The target is a Cyanovirin-N domain-containing protein from Pseudomonadota.

Target sequence: MKNFFLTAAFVCAAGGAYAAPSTFQQTCSNIEFAYLGSDAGVAATCLTAAGAPNQTSIVVPGISNENGTLTRSGGASSFQKSCGNIDIQITGTAGVFLTALCRDGNGNSQSTSIEIEGLGNNDGNLAF

Starting minibinder sequence: QSFNLDEEKIEKMLESLKTVPASERPRAGRLMNRLLYNLDFFIDLEKDEELKKKMIYYFYKSAYYMEKYGFKPKIQ

This is the structural model for those sequences.
């Protein structure tokens, strides 16, 4: 029992740079990538605490295209400027992923993905 | 890996714009704008001139149908 809790605690402590997995997919439907003006975002229909459906969207920050690979960055996302076929895939226990075809620096395009971390549903509104 | 130009699917999407229920119009607009952005992205990459012409045709047709039925294209 102690080793079991210690192992879990070490994983949490060692993951200081890790964000929590997204949870909004448990109570939201019609989950889609959306262009929100010039920004990259997620749109969905999320259940409120009272169980009513609410249409909601949120800008997804911190993602850029580096030479055809989606990578984490600071500030506003920029990948949507040089990527197309952007979609959201939900893989059960593996999490929620942005998938895209992104231009590299060689005139080609690369298939790439990155997890959307820490996105939840707060009383029918998408929130990080 | 590549955008699949499904002409039949696009034509059905365009026809459906006429009868989209009011509650679904914001989502329909977002989906149509994803189509326009993807067409623009793949037009720039496409080397097959015949396919490129079809993609350009559907880009402008889709923007036209959006405006016709009161949706706002975000890229022209």
């Amino acid at each position: 029992m102690k080793n079991f809790f210690l192992t879990a605690a070490f994983v949490c402590a060692a993951g200081g740079a890790y964000a929590a997995p997204s949870t909004f997919q448990q109570t939201c439907s019609n989950i889609e990538f959306a262009y929100l003006g010039s920004d990259a975002g997620v749109a969905a229909t999320c259940l409120t605490a009272a169980g009513a459906p609410n249409q909601t969207s949120i800008v997804v920050p911190g993602i850029s295209n580096e030479n055809g690979t989606l990578t984490r960055s600071g500030g506003a996302s920029s990948f949507q400027k040089s990527c197309g076929n952007i979609d959201i895939q939900i893989t059960g226990t593996a999490g929620v992923f942005l998938t895209a075809l992104c231009r590299d620096g060689n005139g080609n395009s690369q298939s790439t993905s990155i997890e959307i971390e820490g996105l939840g549903n707060n009383d029918g509104n998408l929130a990080f | 890996q590549s955008f699949n130009l499904d002409e039949e699917k696009i034509e059905k999407m365009l026809e459906s714009l006429k009868t989209v229920p009011a509650s679904e119009r914001p989502r329909a607009g977002r989906l149509m704008n994803r189509l326009l952005y993807n067409l623009d992205f793949f037009i720039d990459l496409e080397k097959d001139e015949e396919l490129k012409k079809k993609m350009i045709y559907y880009f402008y047709k889709s923007a036209y149908y959006m405006e016709k039925y009161g949706f706002k294209p975000k890229i022209q």

All structures and effects on binding described here are the judgments of a structure prediction model, not measurements.

## Mutant 1: Q1M + S23K

The starting design is the first parent sequence. Swapping Q1M at the binder's N-terminus and S23K in helix 2 leaves computed binding about the same. Before and after, position 1 only grazes target Leu101 and Ser111, and position 23 only grazes target Gln55, which probably explains the indifference. The parent sequence stays.

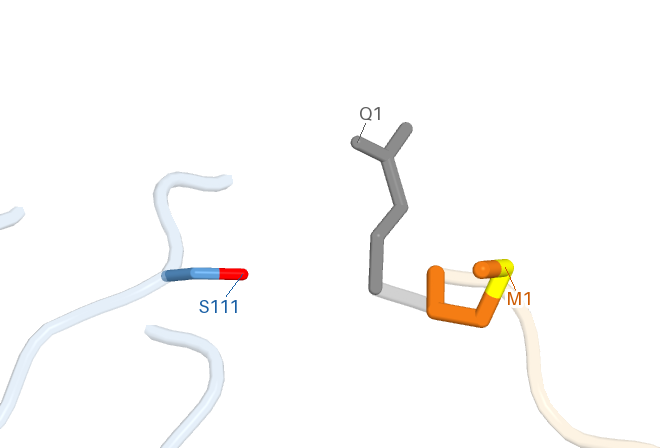
Q1M beside target Ser111, with the old side chain in gray, the new one in orange and the target in blue. Here and below, any dashes link polar atoms that lie close in one sampled model; the text counts only contacts that most of the models share.

## Mutant 2: Q1Y + R27Q

With Q1Y at the N-terminus and R27Q in helix 2, predicted affinity decreases. Tyr1 rests against target Leu101 and Ser109, but neutral Gln27 loses the packing and salt bridge that Arg27 makes with target Glu32. Binder Arg30 and Arg34 pair with that carboxylate instead. Losing Arg27 is the likely cost, though this pair cannot establish it. Neither swap is kept.

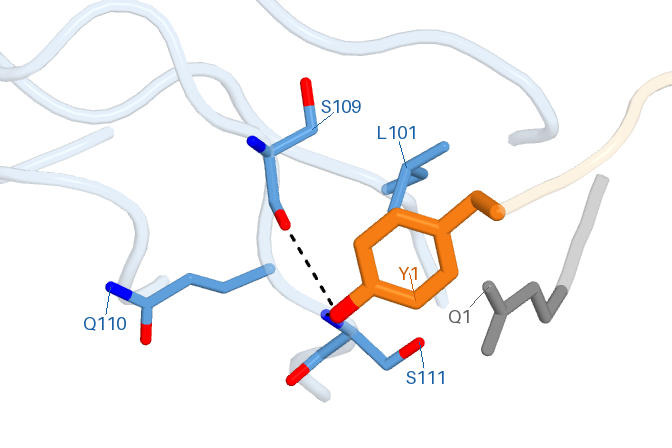
Q1Y near target Leu101, Ser109, Gln110 and Ser111, with the parent overlaid on the mutant's pose.

## Mutant 3: Y37L + F42N

Y37L + F42N, both in helix 2, is predicted to bind far worse. In the parent sequence, Tyr37 lies against target Tyr35, and Phe42 against target Asn85 and Leu101. The model cannot place the mutant reliably. A smaller leucine and a polar asparagine may be poor substitutes for broad aromatic faces, and both are discarded.

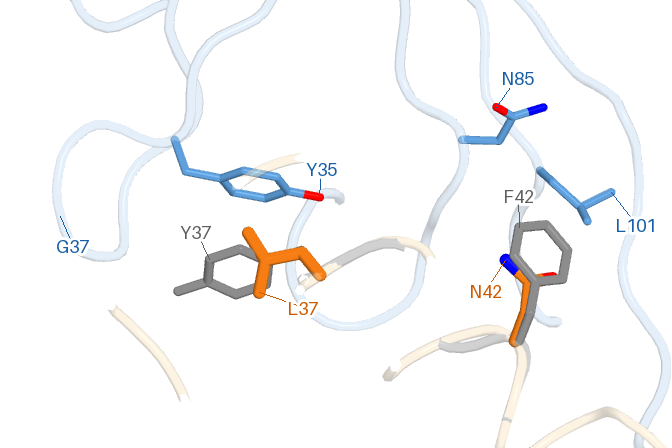
Y37L + F42N overlaid on the parent's pose, with target Tyr35, Gly37, Asn85 and Leu101.

## Mutant 4: R27Y

Computed binding goes down with the single helix 2 swap R27Y. Tyr27 still packs against target Glu32 but cannot form a salt bridge. Binder Arg30 and Arg34 again take up the carboxylate, and Arg34 adds a hydrogen bond to the backbone of target Phe33, without making up the loss. Together with mutant 2, this suggests that position 27 benefits from a positive charge as well as contact. Arg27 stays.

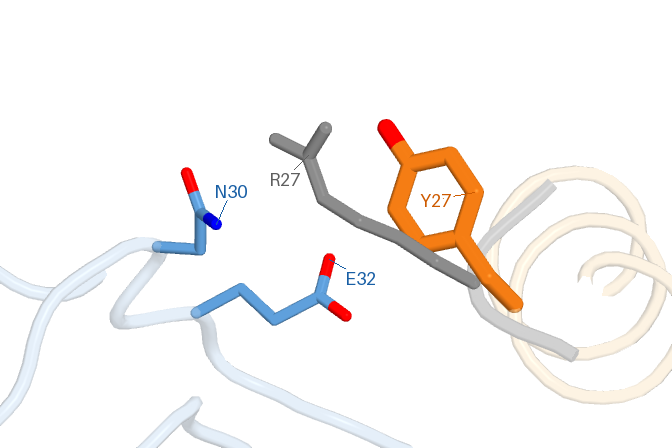
R27Y beside target Asn30 and Glu32.

## Mutant 5: R34I + F41I

The helix 2 pair R34I + F41I is far less likely to bind, by the model, and is dropped. The parent's Arg34 leans on target Tyr35 and forms a salt bridge with Asp87, while its Phe41 covers target Cys83, Gly84, Leu101 and Arg103. Isoleucine offers neither arginine's reach and charge nor phenylalanine's flat ring. Either loss could explain why no dependable pose emerges.

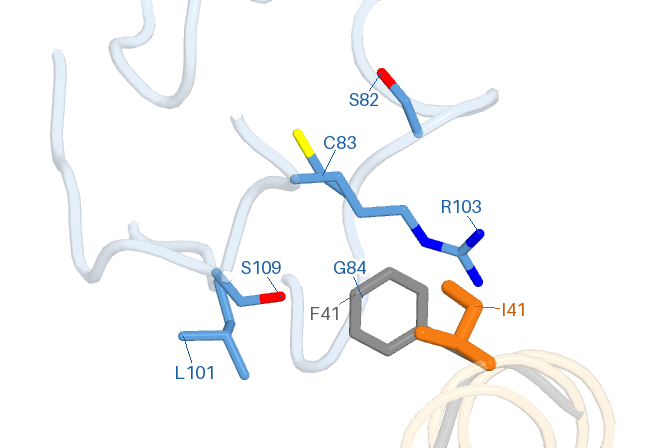
F41I overlaid on the parent's pose, among target Ser82, Cys83, Gly84, Leu101 and Arg103.

## Mutant 6: R34L + F42L

Predicted affinity falls sharply with R34L + F42L, again in helix 2. The mutant's placement is uncertain, so only the old contacts offer clues. Leu34 cannot pair with target Asp87, and Leu42, although hydrophobic, may fit target Asn85 and Leu101 less well than a ring does. The parent sequence is unchanged.

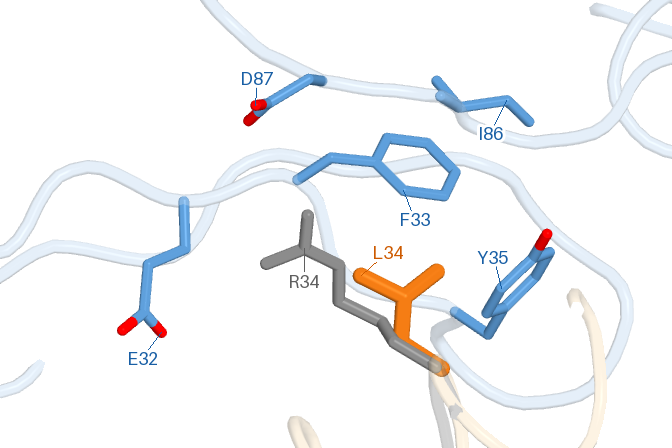
R34L overlaid on the parent's pose, near target Glu32, Tyr35 and Asp87.

## Mutant 7: K74S

K74S, in the binder's C-terminal loop, is predicted to bind better. Lys74 has no lasting contact with the target, whereas Ser74 settles against target Gly37 and hydrogen-bonds to its backbone. Glycine leaves its main chain accessible, which plausibly suits a short hydroxyl side chain better than a long, flexible one. Elsewhere, binder Arg30 gains a salt bridge with target Glu32. This mutant becomes the parent sequence.

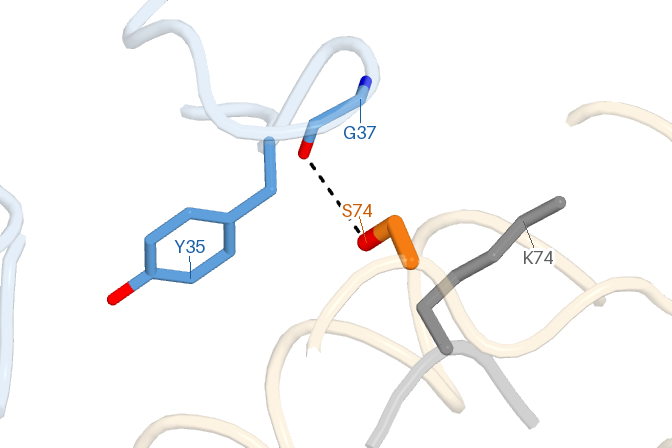
K74S beside target Tyr35 and Gly37.

## Mutant 8: S2A + F42D

Combining S2A in the N-terminal loop with F42D in helix 2 sends computed binding far down. The model finds no convincing arrangement for the complex. Ser2 has no stable target contact to lose, so suspicion falls on Asp42, which would put a charge where a ring meets the nonpolar side chain of target Leu101. Both swaps are set aside.

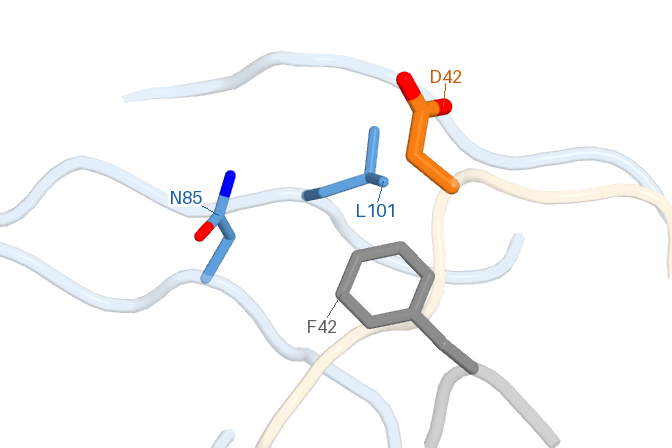
F42D overlaid on the parent's pose, beside target Asn85 and Leu101.

## Mutant 9: R34Q + L45Q

Two glutamines in helix 2, R34Q + L45Q, bring a large decrease in predicted affinity. The contacts do not explain it. Gln34 keeps the packing against target Tyr35 and hydrogen-bonds to the backbone of Phe33, while Gln45 hydrogen-bonds to target Ser109, which Leu45 only brushes. Arginine's charge may matter near target Glu32 and Asp87, although Arg34 shows no salt bridge in the current parent sequence. The mutant is rejected despite its new hydrogen bonds.

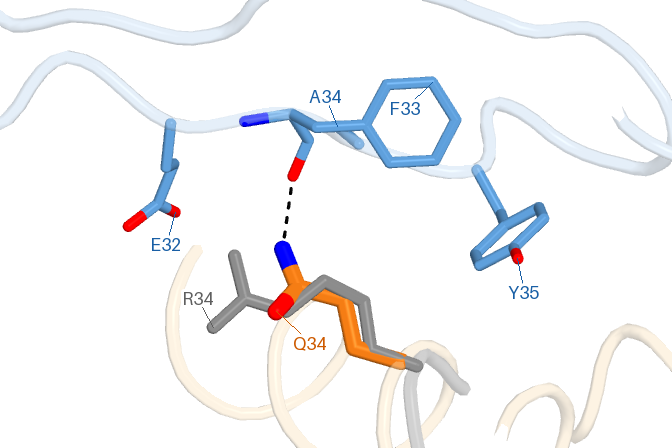
R34Q beside target Glu32, Phe33, Ala34 and Tyr35.

## Mutant 10: R34I + S74I

R34I in helix 2 and S74I in the C-terminal loop make the design much less likely to bind, by the model. No trustworthy pose results. Ile74 lacks the hydroxyl suited to the backbone of target Gly37, and Ile34 shortens the side chain that lies along target Tyr35. Neither is kept. Every mutant lacking Arg34 has fared badly, though always with a second swap present.

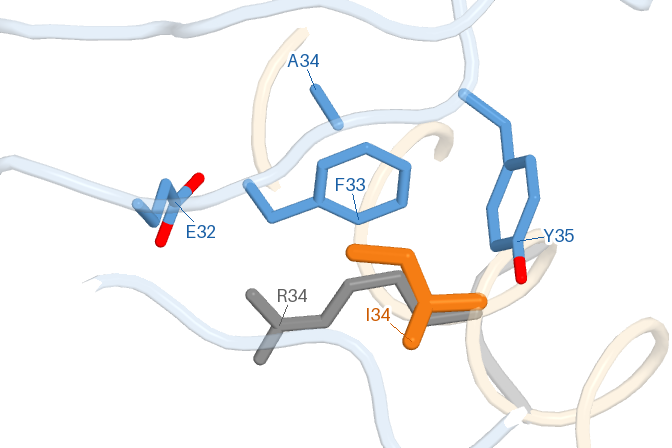
R34I overlaid on the parent's pose, near target Glu32, Phe33, Ala34 and Tyr35.

## Mutant 11: Y37L + F42I

Computed binding drops steeply for the helix 2 swaps Y37L + F42I. In the parent sequence, Tyr37 meets target Tyr35 and now also hydrogen-bonds to the backbone of Gly37, while Phe42 sits on target Asn85 and Leu101. The mutant docks differently, with neither new side chain holding on to the target. The rings may therefore help set the binder's orientation, and the parent sequence retains them.

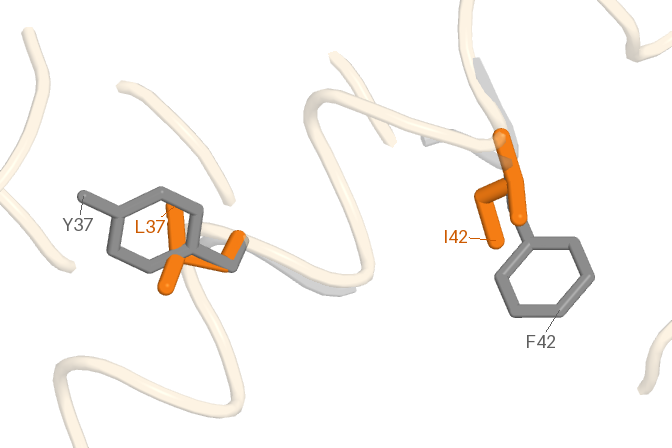
Y37L + F42I, with the parent overlaid on the mutant's pose.

## Mutant 12: F41R

On its own, F41R in helix 2 is predicted to bind far worse. Phe41 nestles among target Ser82, Cys83, Gly84, Leu101 and Arg103, and its backbone hydrogen-bonds to Arg103. Arg41 makes no persistent contact, and the binder shifts to another pose. This patch appears to need a nonpolar group, and a positive charge may also be repelled by target Arg103. Phe41 stays.

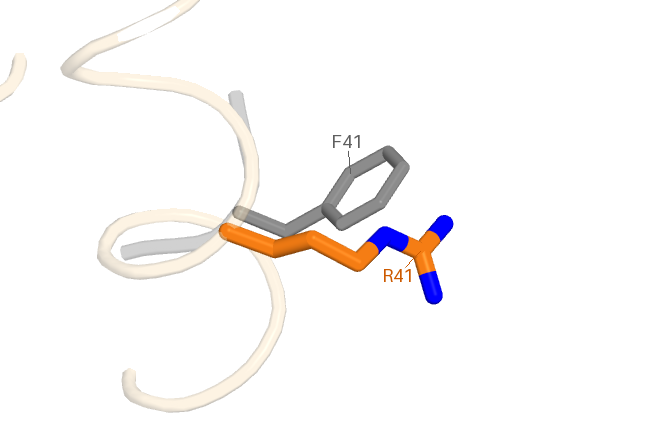
F41R, with the parent overlaid on the mutant's pose.

## Mutant 13: R30I + Y37H

Predicted affinity increases with R30I + Y37H, both in helix 2. Ile30 gives up arginine's salt bridge with target Glu32 and its contact with Ala43, but stays against Ala34, a natural partner for a nonpolar side chain. His37 keeps a ring on target Tyr35 while losing the hydrogen bond to Gly37. Binder Arg34 gains a hydrogen bond to the backbone of target Ile86. Less crowding among the binder's arginines might help, but neither swap can be credited alone. Both enter the parent sequence.

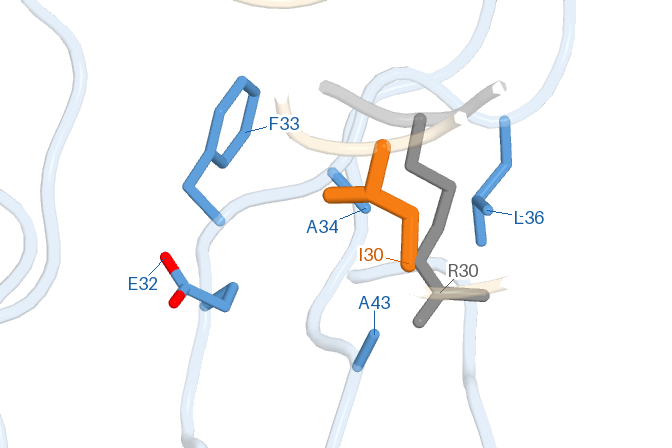
R30I among target Glu32, Ala34, Leu36 and Ala43.

## Mutant 14: F41W + L45W

Placing two tryptophans in helix 2, F41W + L45W, lowers computed binding. Trp41 covers the same patch as Phe41 but lacks its backbone hydrogen bond to target Arg103. Trp45 reaches target Arg103 and Gly107, where Leu45 merely skims Ser109. Binder Leu31 and Arg34 gain packing against target Glu32 and Phe33, respectively, but Arg34 loses its bond to Ile86. The larger rings perhaps nudge the helix from its preferred seat, and they are not carried forward.

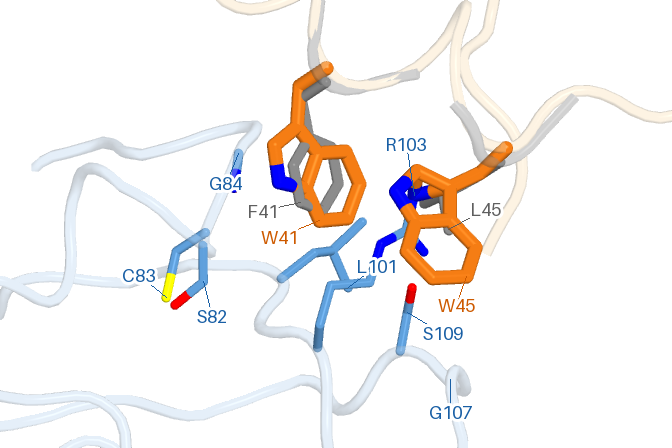
F41W + L45W among target Cys83, Gly84, Leu101, Arg103, Gly107 and Ser109.

## Mutant 15: F3Y + L31R

With F3Y in the N-terminal loop and L31R in helix 2, the design is more likely to bind, by the model. The swapped residues offer little explanation: position 3 remains without a stable contact, and position 31 only skirts target Glu32. The visible change is at binder Arg27, which gains hydrogen bonds to the side chain and backbone of target Asn30 and packs against Ala43. The benefit may thus be indirect. Both swaps join the parent sequence.

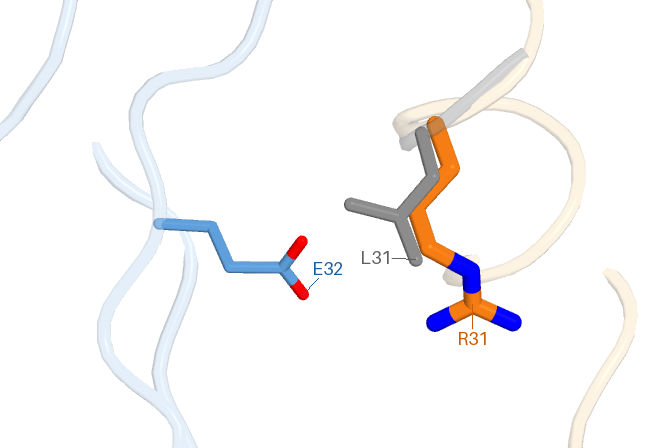
L31R beside target Glu32.

## Mutant 16: F41L + F42V

F41L + F42V in helix 2 greatly decreases predicted affinity. The parent's adjacent phenylalanines span target Ser82 through Asn85, along with Leu101 and Arg103, and without them the model cannot settle on a pose. Leucine and valine are also nonpolar, so size and ring shape seem to matter beyond hydrophobicity. The mutant is discarded.

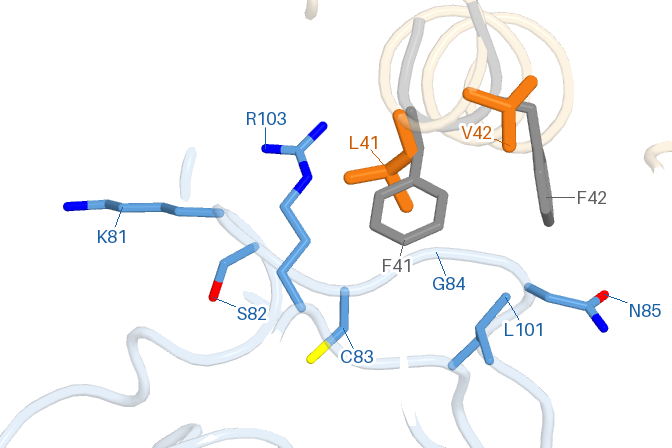
F41L + F42V overlaid on the parent's pose, with target Lys81 through Asn85, Leu101 and Arg103.

## What the target wants from a binder

The best design is mutant 15, which carries F3Y + R30I + L31R + Y37H + K74S and is predicted to bind far better than the starting design, with a confidently modelled interface.

Final sequence: QSYNLDEEKIEKMLESLKTVPASERPRAGIRMNRLLHNLDFFIDLEKDEELKKKMIYYFYKSAYYMEKYGFKPSIQ

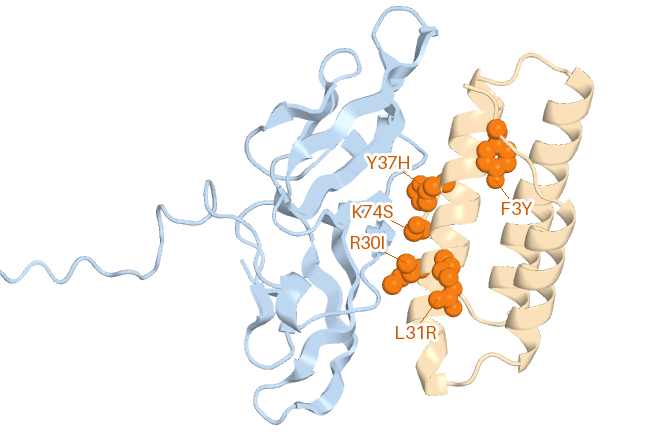
The final complex, with the target in pale blue, the binder in pale orange and the side chains that differ from the start as orange spheres.

The predictions favor a binder whose helix 2 presents both aromatic rings and arginines. Phe41 covers the target patch around Cys83, Gly84, Leu101 and Arg103, and Phe42 sits beside it on target Asn85 and Leu101. Arg27 pairs with target Glu32 and hydrogen-bonds to Asn30, Thr45, Gln55 and the backbone of Ala44. Arg34 bridges target Glu32 and Asp87 while lying against Tyr35. Single swaps support the roles of Arg27 and Phe41, whereas the case for Arg34 and Phe42 rests on repeated double swaps.

Around this core, the favored design has a ring at position 37 for target Tyr35, a nonpolar residue at 30 for target Ala34 and a small hydrogen-bonding residue at 74 for target Gly37. Binder Asn38 bonds to the backbone of target Asn85, and binder Asp44 pairs with target Arg103, though neither is tested by a swap. Binder Gln1 reaches target Leu101 and Ser109 at the edge of the site.

The predictions argue against removing the charge at 27 or 34, placing charged, polar or aliphatic residues at 41 or 42, and enlarging 41 and 45 together to tryptophan. Leucine at 37 and isoleucine at 74 are also suspect, though neither appears alone. In these models, new contacts elsewhere do not compensate for disturbing the core phenylalanines and arginines.